# A nanobody against the helical face of a Rhodococcus DUF3263 protein

The surface this nanobody covers on the DUF3263 domain-containing protein from Rhodococcus is mostly helical, with charged side chains set among aliphatic and aromatic ones. Nothing here has been tested at the bench: the structures and all changes in binding come from a model.

Target sequence: MMNSFDSAIVEFACEWLPYGTPPPEELLTQFGMTSTRYEQQLSRILDDYPSHIPLDTRRKLWLRLAERQAGLTRATASPV

Starting nanobody: EVQLVESGGGLVQAGGSLRLSCVASGIDISDHLMAWYRQPPGNERDWVATIFEEIILYADSVKGRFTVSRDNAKNTLYLQMNSLEPEDTATYYCWDLDTRIWGQGTLVTVSS

A model of the two together, with the target as the first chain:
């Protein structure tokens, strides 16, 4: 079963699906996380709890994570 | 039994090309979210590319050199690898998000 923290991450990720990757400011405000840590947590939740998340939603969330790794969505922090 | 089987790996000179295949059996993967990963020797598994419907995404390190394609009639996912570099040496895996199944991998060695 997903705990309330994991559920909050998934709900937040779903709310942002139409808009792209959540801005770093929102992640710090809502969860106290960097974008990197948020993406790691989301990836873990998708791996650990696939039956808690409908297939179409899992596909969209994984695709968003892949877009971030491909540099196609708003970056969290550029090391520049 | 549901299986993904990669093939097409081997030894190739830098600058060369290889095409990897991932054949699915026991399921139809035509509408699945599929990905290629690779694991360099002694390192963690790295994402290479993702394909879903018309969307294909690549890691920066392979963009412009690797091409993913799918042949639905053969239930097969391909990875065309061009301009290979020694840093591309790894075991390559295909992955199906829908079923969470991994292939067993195929080794690619790029010599300088």
């Amino acid at each position: 079963m997903m705990n309330s923290f994991d559920s909050a991450i998934v709900e937040f990720a779903c709310e942002w699906l139409p808009y792209g990757t959540p801005p770093p400011e929102e992640l710090l405000t809502q969860f106290g996380m960097t974008s990197t840590r948020y993406e790691q947590q989301l990836s873990r939740i998708l791996d650990d709890y696939p039956s808690h998340i409908p297939l179409d939603t899992r596909r969209k969330l994984w695709l968003r994570l892949a877009e971030r790794q491909a540099g196609l969505t708003r970056a969290t922090a550029s090391p520049v | 039994e549901v299986q993904l089987v990669e093939s097409g790996g081997g030894l190739v000179q830098a600058g060369g090309s290889l095409r990897l295949s991932c054949v699915a059996s026991g399921i139809d993967i035509s509408d699945h979210l599929m990905a290629w990963y690779r694991q360099p020797p002694g390192n963690e598994r790295d994402w290479v590319a993702t394909i879903f419907e018309e969307i294909i995404l690549y890691a920066d390190s392979v963009k412009g050199r690797f091409t993913v394609s799918r042949d639905n009639a053969k239930n097969t996912l391909y990875l065309q690898m061009n301009s290979l570099e020694p840093e591309d040496t790894a075991t390559y895996y295909c992955w199906d998000l829908d079923t969470r199944i991994w292939g067993q991998g195929t080794l690619v060695t790029v010599s300088s």

Residues are numbered sequentially along each chain, not by an antibody scheme. At the outset, the binder's three CDR loops gather around target Arg59, Trp62 and Leu63, while framework residues reach target Ala66, Gln69 and Ala70. Each candidate makes one mutation in the best design so far and is judged against it.

## The loops around target Arg59

Asp98Met, in CDR3, is predicted to diminish binding. The aspartate forms a salt bridge with target Arg59 and rests against target Leu55. Methionine cannot pair with a charge, which may be why the model finds no reliable placement for this candidate. Asp98 stays.

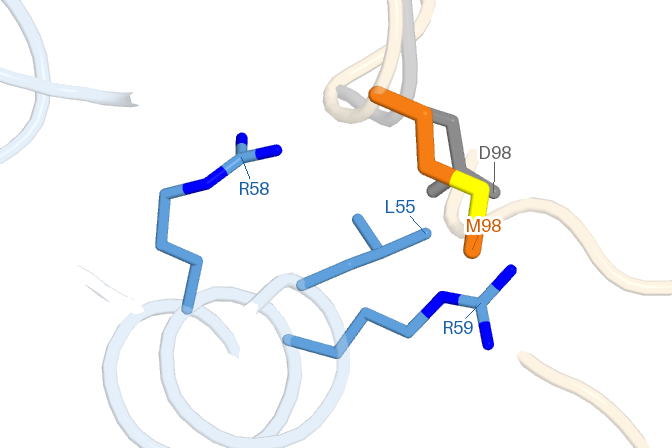
Asp98Met overlaid on the earlier pose by target Leu55, Arg58 and Arg59, with the old side chain gray, the new one orange and target residues blue. The close-ups each come from a single predicted structure, whose polar contacts are dashed; some don't hold up in repeat predictions, and the text doesn't count them.

Asp31Asn, in CDR1, makes the nanobody more likely to bind, by the model. Both residues hydrogen-bond to target Arg59 through the backbone, so the contact needs no negative side chain. That unchanged bond does not explain the gain. Asn31 is carried forward.

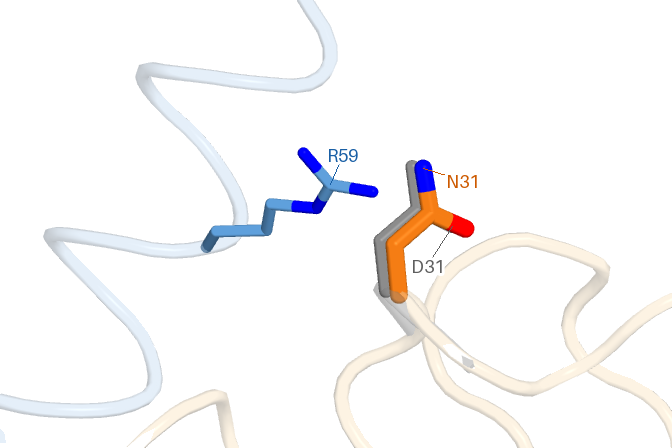
Asp31Asn beside target Arg59.

Next door, His32Asn is predicted to diminish binding sharply. The histidine only grazes target Arg59, yet with asparagine the model cannot settle on a complex. So light a contact hardly accounts for the loss. His32 is kept.

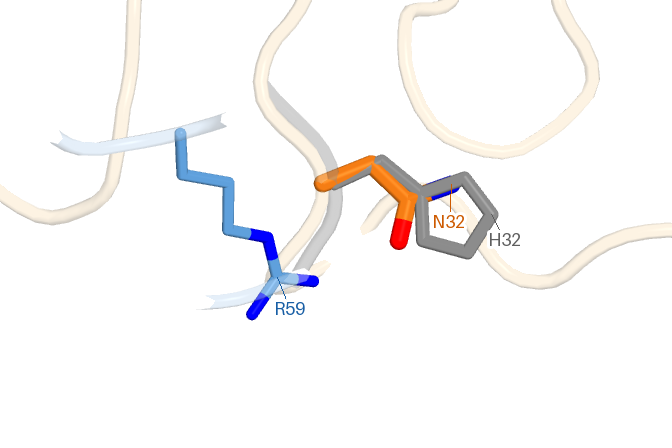
His32Asn overlaid on the earlier pose near target Arg59.

With Leu33Asn, also in CDR1, binding is far less likely, by the model. Leucine lies against target Arg59 and Leu63, and a polar amide is probably a poor partner for their hydrocarbon surfaces. No dependable pose emerges, and the mutation is dropped.

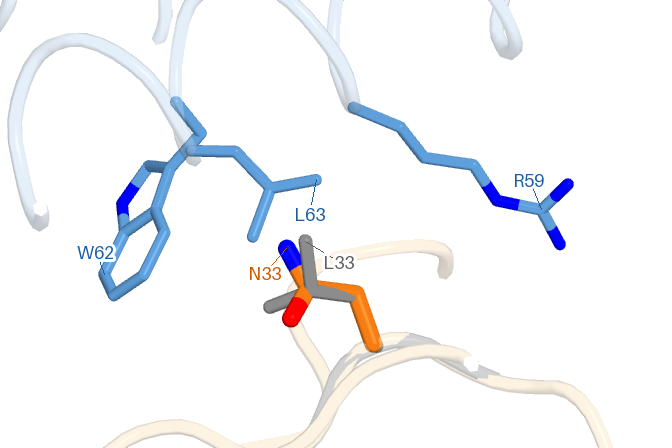
Leu33Asn overlaid on the earlier pose by target Arg59, Trp62 and Leu63.

Back in CDR3, Asp98Trp brings a steep fall in predicted binding. A bulky, neutral ring replaces the carboxylate that pairs with target Arg59 beside Leu55, and the placement becomes uncertain. Lost charge and crowding could both contribute. The aspartate remains.

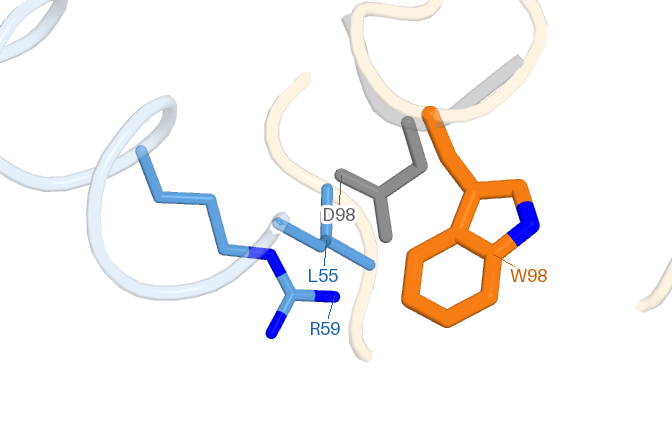
Asp98Trp overlaid on the earlier pose by target Leu55 and Arg59.

## Along the helix, from target Arg59 to Ala70

Phe52Arg, in CDR2, leaves the nanobody much less likely to bind, by the model. Phenylalanine covers target Arg59 and Leu63. Arginine would remove that nonpolar cover and put a positive charge near another, a plausible reason why no convincing complex forms. Phe52 stays.

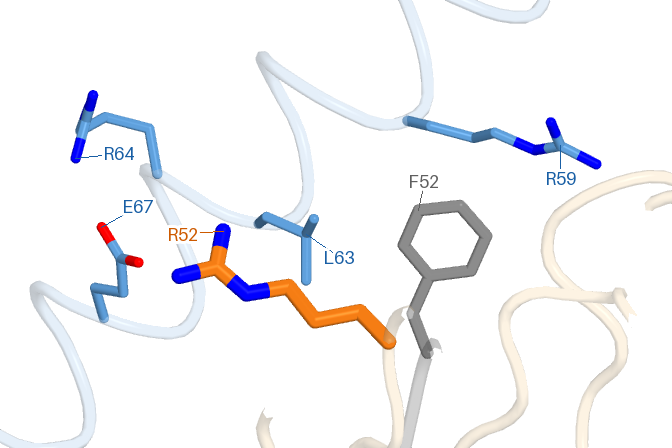
Phe52Arg overlaid on the earlier pose by target Arg59, Leu63, Arg64 and Glu67.

Leu57Phe, at the far end of CDR2, leaves predicted binding about the same. Leucine touches target Ala66 and Glu67. The ring keeps those contacts and extends to target Ala70 and Leu72, while binder Thr50 meets target Ala66. Covering more surface brings no evident benefit, so leucine is retained.

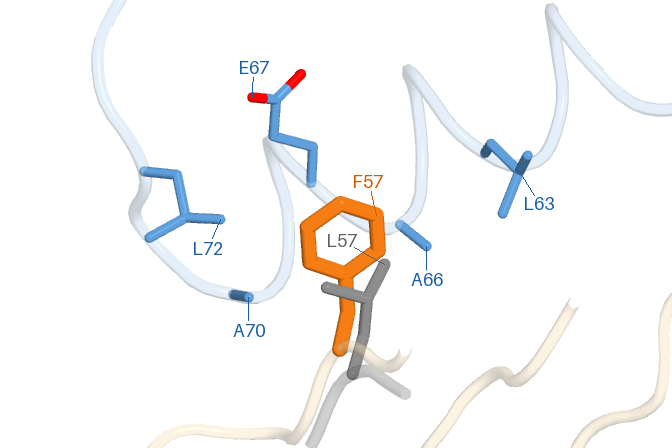
Leu57Phe among target Leu63, Ala66, Glu67, Ala70 and Leu72.

Leu33Ile is predicted to diminish binding greatly. Isoleucine is as hydrophobic as the leucine that sits on target Arg59 and Leu63, yet the model cannot place this candidate with confidence. Its branch near the backbone may fit CDR1 poorly in this design, though that is conjecture. Leu33 stays.

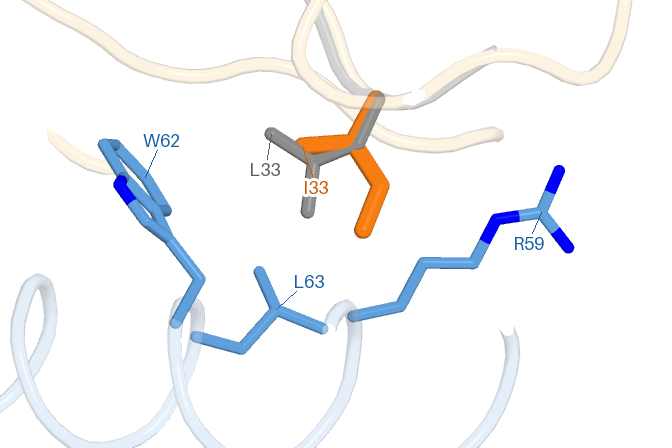
Leu33Ile overlaid on the earlier pose by target Arg59, Trp62 and Leu63.

## CDR3 and target Asp47, Arg58 and Trp62

Arg100Ala, in CDR3, is predicted to boost binding. Alanine keeps the arginine's contact with target Pro50, and binder Asp98 gains a backbone hydrogen bond to target Arg58. In the starting complex, Arg100 lay close to that positively charged residue, so removing it may ease repulsion and let the loop settle. Ala100 joins Asn31 in the best design so far.

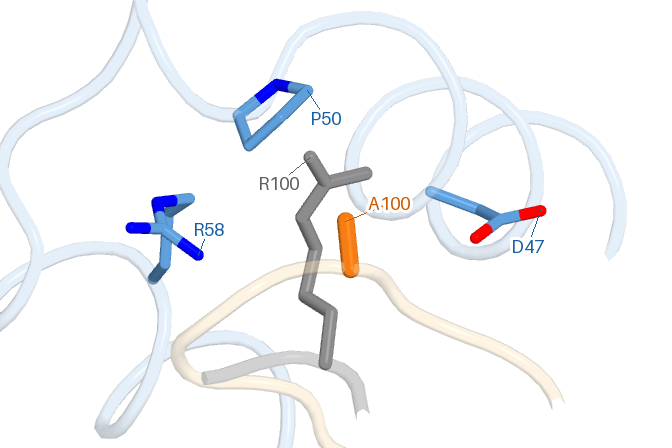
Arg100Ala near target Asp47, Pro50 and Arg58.

Trp95Val, at the base of CDR3, makes binding far more likely, by the model. The tryptophan hydrogen-bonds to target Asp47 and leans on target Trp62, whereas valine has no lasting contact with the target. Binder Tyr37, Ile55 and Leu97 also lose their packing against target Trp62, Leu63 and Arg58, respectively. In exchange, binder Asp98 nestles against target Arg59 and binder Ala100 reaches target Asp47.

One reading is that the large ring kept CDR3 from seating well, despite making attractive contacts of its own. Val95 is carried forward.

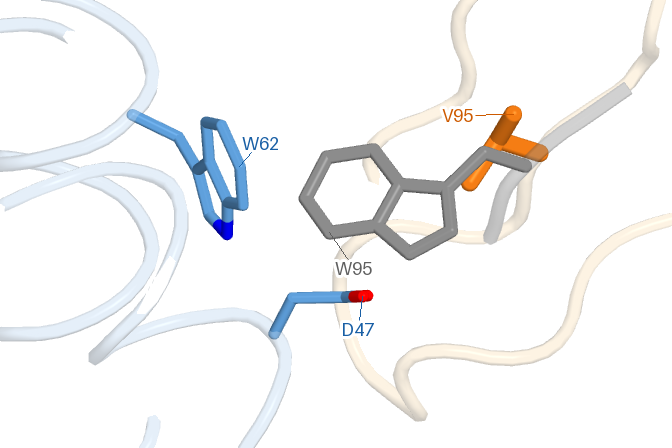
Trp95Val with target Asp47 and Trp62.

Asp98Glu is predicted to diminish binding severely, although it preserves the charge. Glutamate retains the salt bridge to target Arg59, the backbone bond to Arg58 and the packing against Leu55 and Arg59, and binder Thr50 gains a contact with target Ala66. These contacts leave the loss unexplained, but the extra methylene may strain a snug arrangement. Asp98 is kept.

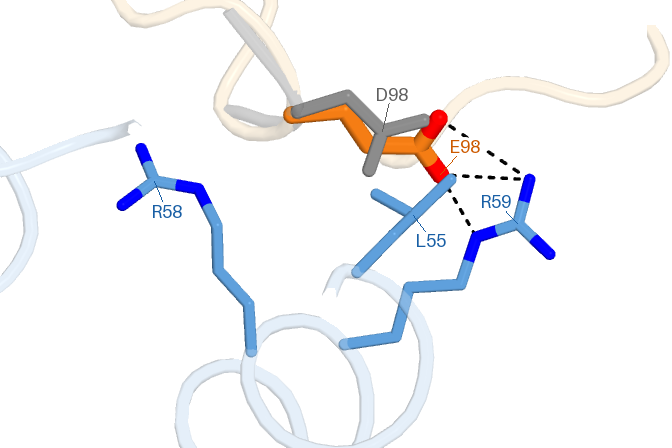
Asp98Glu by target Leu55, Arg58 and Arg59.

## The edges of the interface

Leu57Tyr makes no appreciable difference to predicted binding. Tyrosine keeps leucine's contacts with target Ala66 and Glu67, reaches Leu72 and hydrogen-bonds to Glu67. Binder Thr50 again touches target Ala66. A hydrogen bond at the rim competes with water, which may be why it earns so little. Leu57 stays.

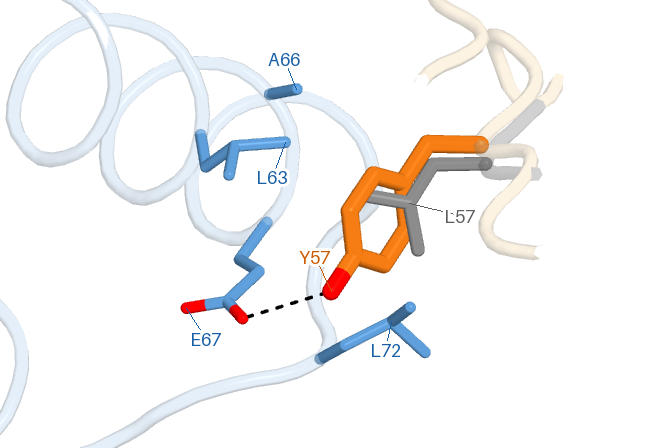
Leu57Tyr among target Leu63, Ala66, Glu67 and Leu72.

After Asp28Ile, in CDR1, the nanobody is about as likely to bind as before, by the model. Neither residue is in sustained contact with the target, which fits the indifference to so large a chemical change. The mutation is not adopted.

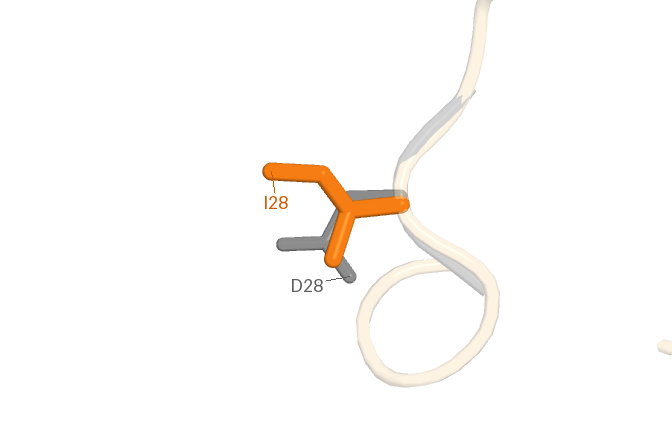
Asp28Ile, with no target residue close enough to be drawn.

His32Asn, now made in the design carrying Ala100 and Val95, leaves predicted binding essentially unchanged. Asparagine brushes target Arg59 just as histidine does. The same mutation was very costly earlier, so the remodelled CDR3 may have made the complex more forgiving. His32 remains.

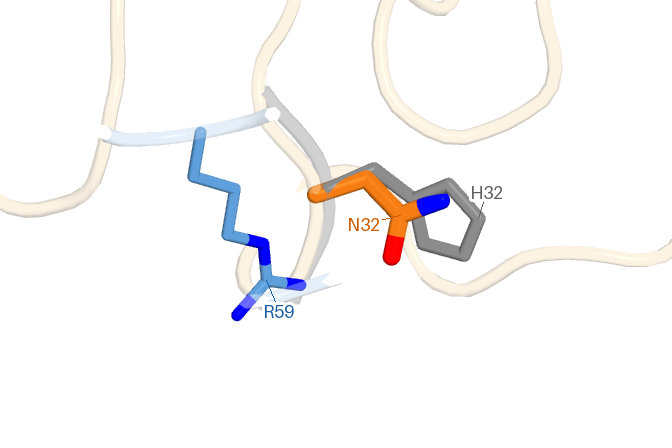
His32Asn near target Arg59.

## The patch around target Trp62 and Leu63

Leu33Phe lowers the modelled likelihood of binding. Leucine now touches target Trp62 as well as Arg59 and Leu63, and phenylalanine meets the same partners. The ring thus adds bulk without reaching anything new, and may crowd the site. It is set aside.

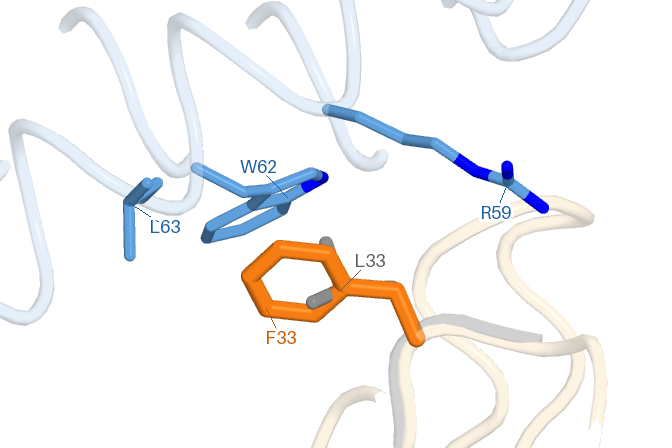
Leu33Phe against target Arg59, Trp62 and Leu63.

Predicted binding holds roughly steady with Leu33Val. The shorter side chain keeps target Arg59 but lets go of Trp62 and Leu63, while binder Thr50 picks up target Ala66. Valine branches near the backbone just as isoleucine does, so branching alone cannot explain the earlier loss; size or the altered CDR3 may matter. Leucine is retained.

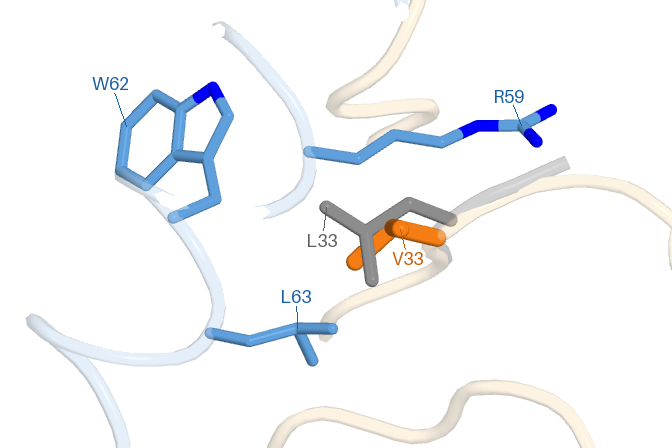
Leu33Val by target Arg59, Trp62 and Leu63.

Leu97Gly, in CDR3, is predicted to diminish binding. Leucine rests on target Trp62 and makes backbone hydrogen bonds to it and to Arg58. Glycine keeps only the bond to Arg58, and binder Asp98 loses its packing against target Arg59.

Binder Ala35 and Thr50 now engage target Trp62, and binder Ile55 regains target Leu63, but these contacts do not make up the difference. Glycine probably both uncovers the target's ring and loosens the loop. Leu97 stays.

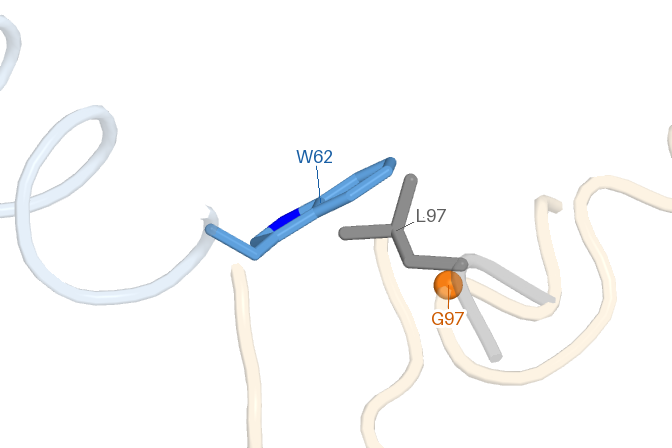
Leu97Gly beside target Trp62.

Phe52Trp leaves the nanobody neither more nor less likely to bind, by the model. The larger CDR2 ring covers the same target Arg59 and Leu63, and binder Thr50 once more touches target Ala66. Either aromatic seems to serve here, and phenylalanine is kept.

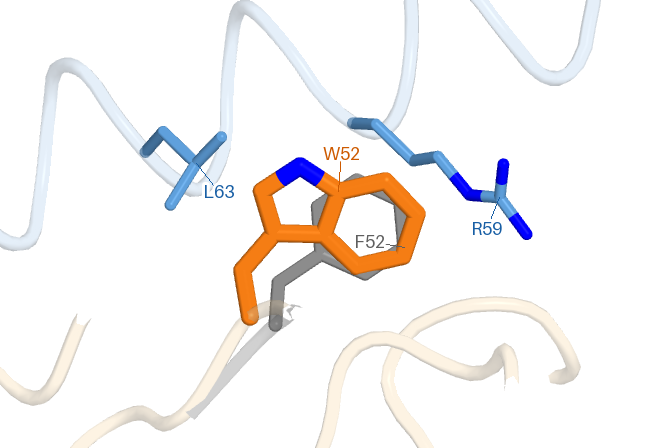
Phe52Trp against target Arg59 and Leu63.

## The whole interface

The best design overall carries Asp31Asn, Arg100Ala and Trp95Val. It is far more likely to bind than the starting nanobody, by the model, and its interface is predicted with confidence.

Final nanobody: EVQLVESGGGLVQAGGSLRLSCVASGIDISNHLMAWYRQPPGNERDWVATIFEEIILYADSVKGRFTVSRDNAKNTLYLQMNSLEPEDTATYYCVDLDTAIWGQGTLVTVSS

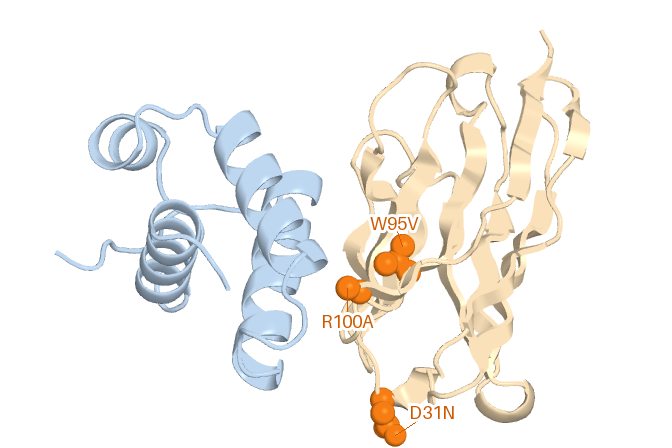
The final complex, with the target pale blue, the binder pale orange and the side chains that differ from the start shown as orange spheres.

The predictions favor a binder that surrounds target Arg59 with both charge pairing and nonpolar cover. Binder position 98 does best as aspartate, since methionine, tryptophan and even glutamate all diminish predicted binding. Position 31 bonds through its backbone and fares better as asparagine than as aspartate.

Over target Arg59, Trp62 and Leu63, the model favors a modest aliphatic residue at binder position 33: leucine or, in the final background, valine. It also prefers an aromatic to arginine at 52, and leucine to glycine at 97. In the framework, binder Trp47 covers target Ala66, Gln69 and Ala70, and binder Trp102 hydrogen-bonds to target Asp47, though neither was varied.

Elsewhere in CDR3, the predictions favor smaller side chains: valine at 95 and alanine at 100. They argue against positive charge near target Arg58 and Arg59, and against added bulk at binder positions 33 and 98. Nor do they reward extra contacts for their own sake: larger rings at 57 touch more of the target to no predicted advantage, while removing the tryptophan at 95 gives the largest predicted gain.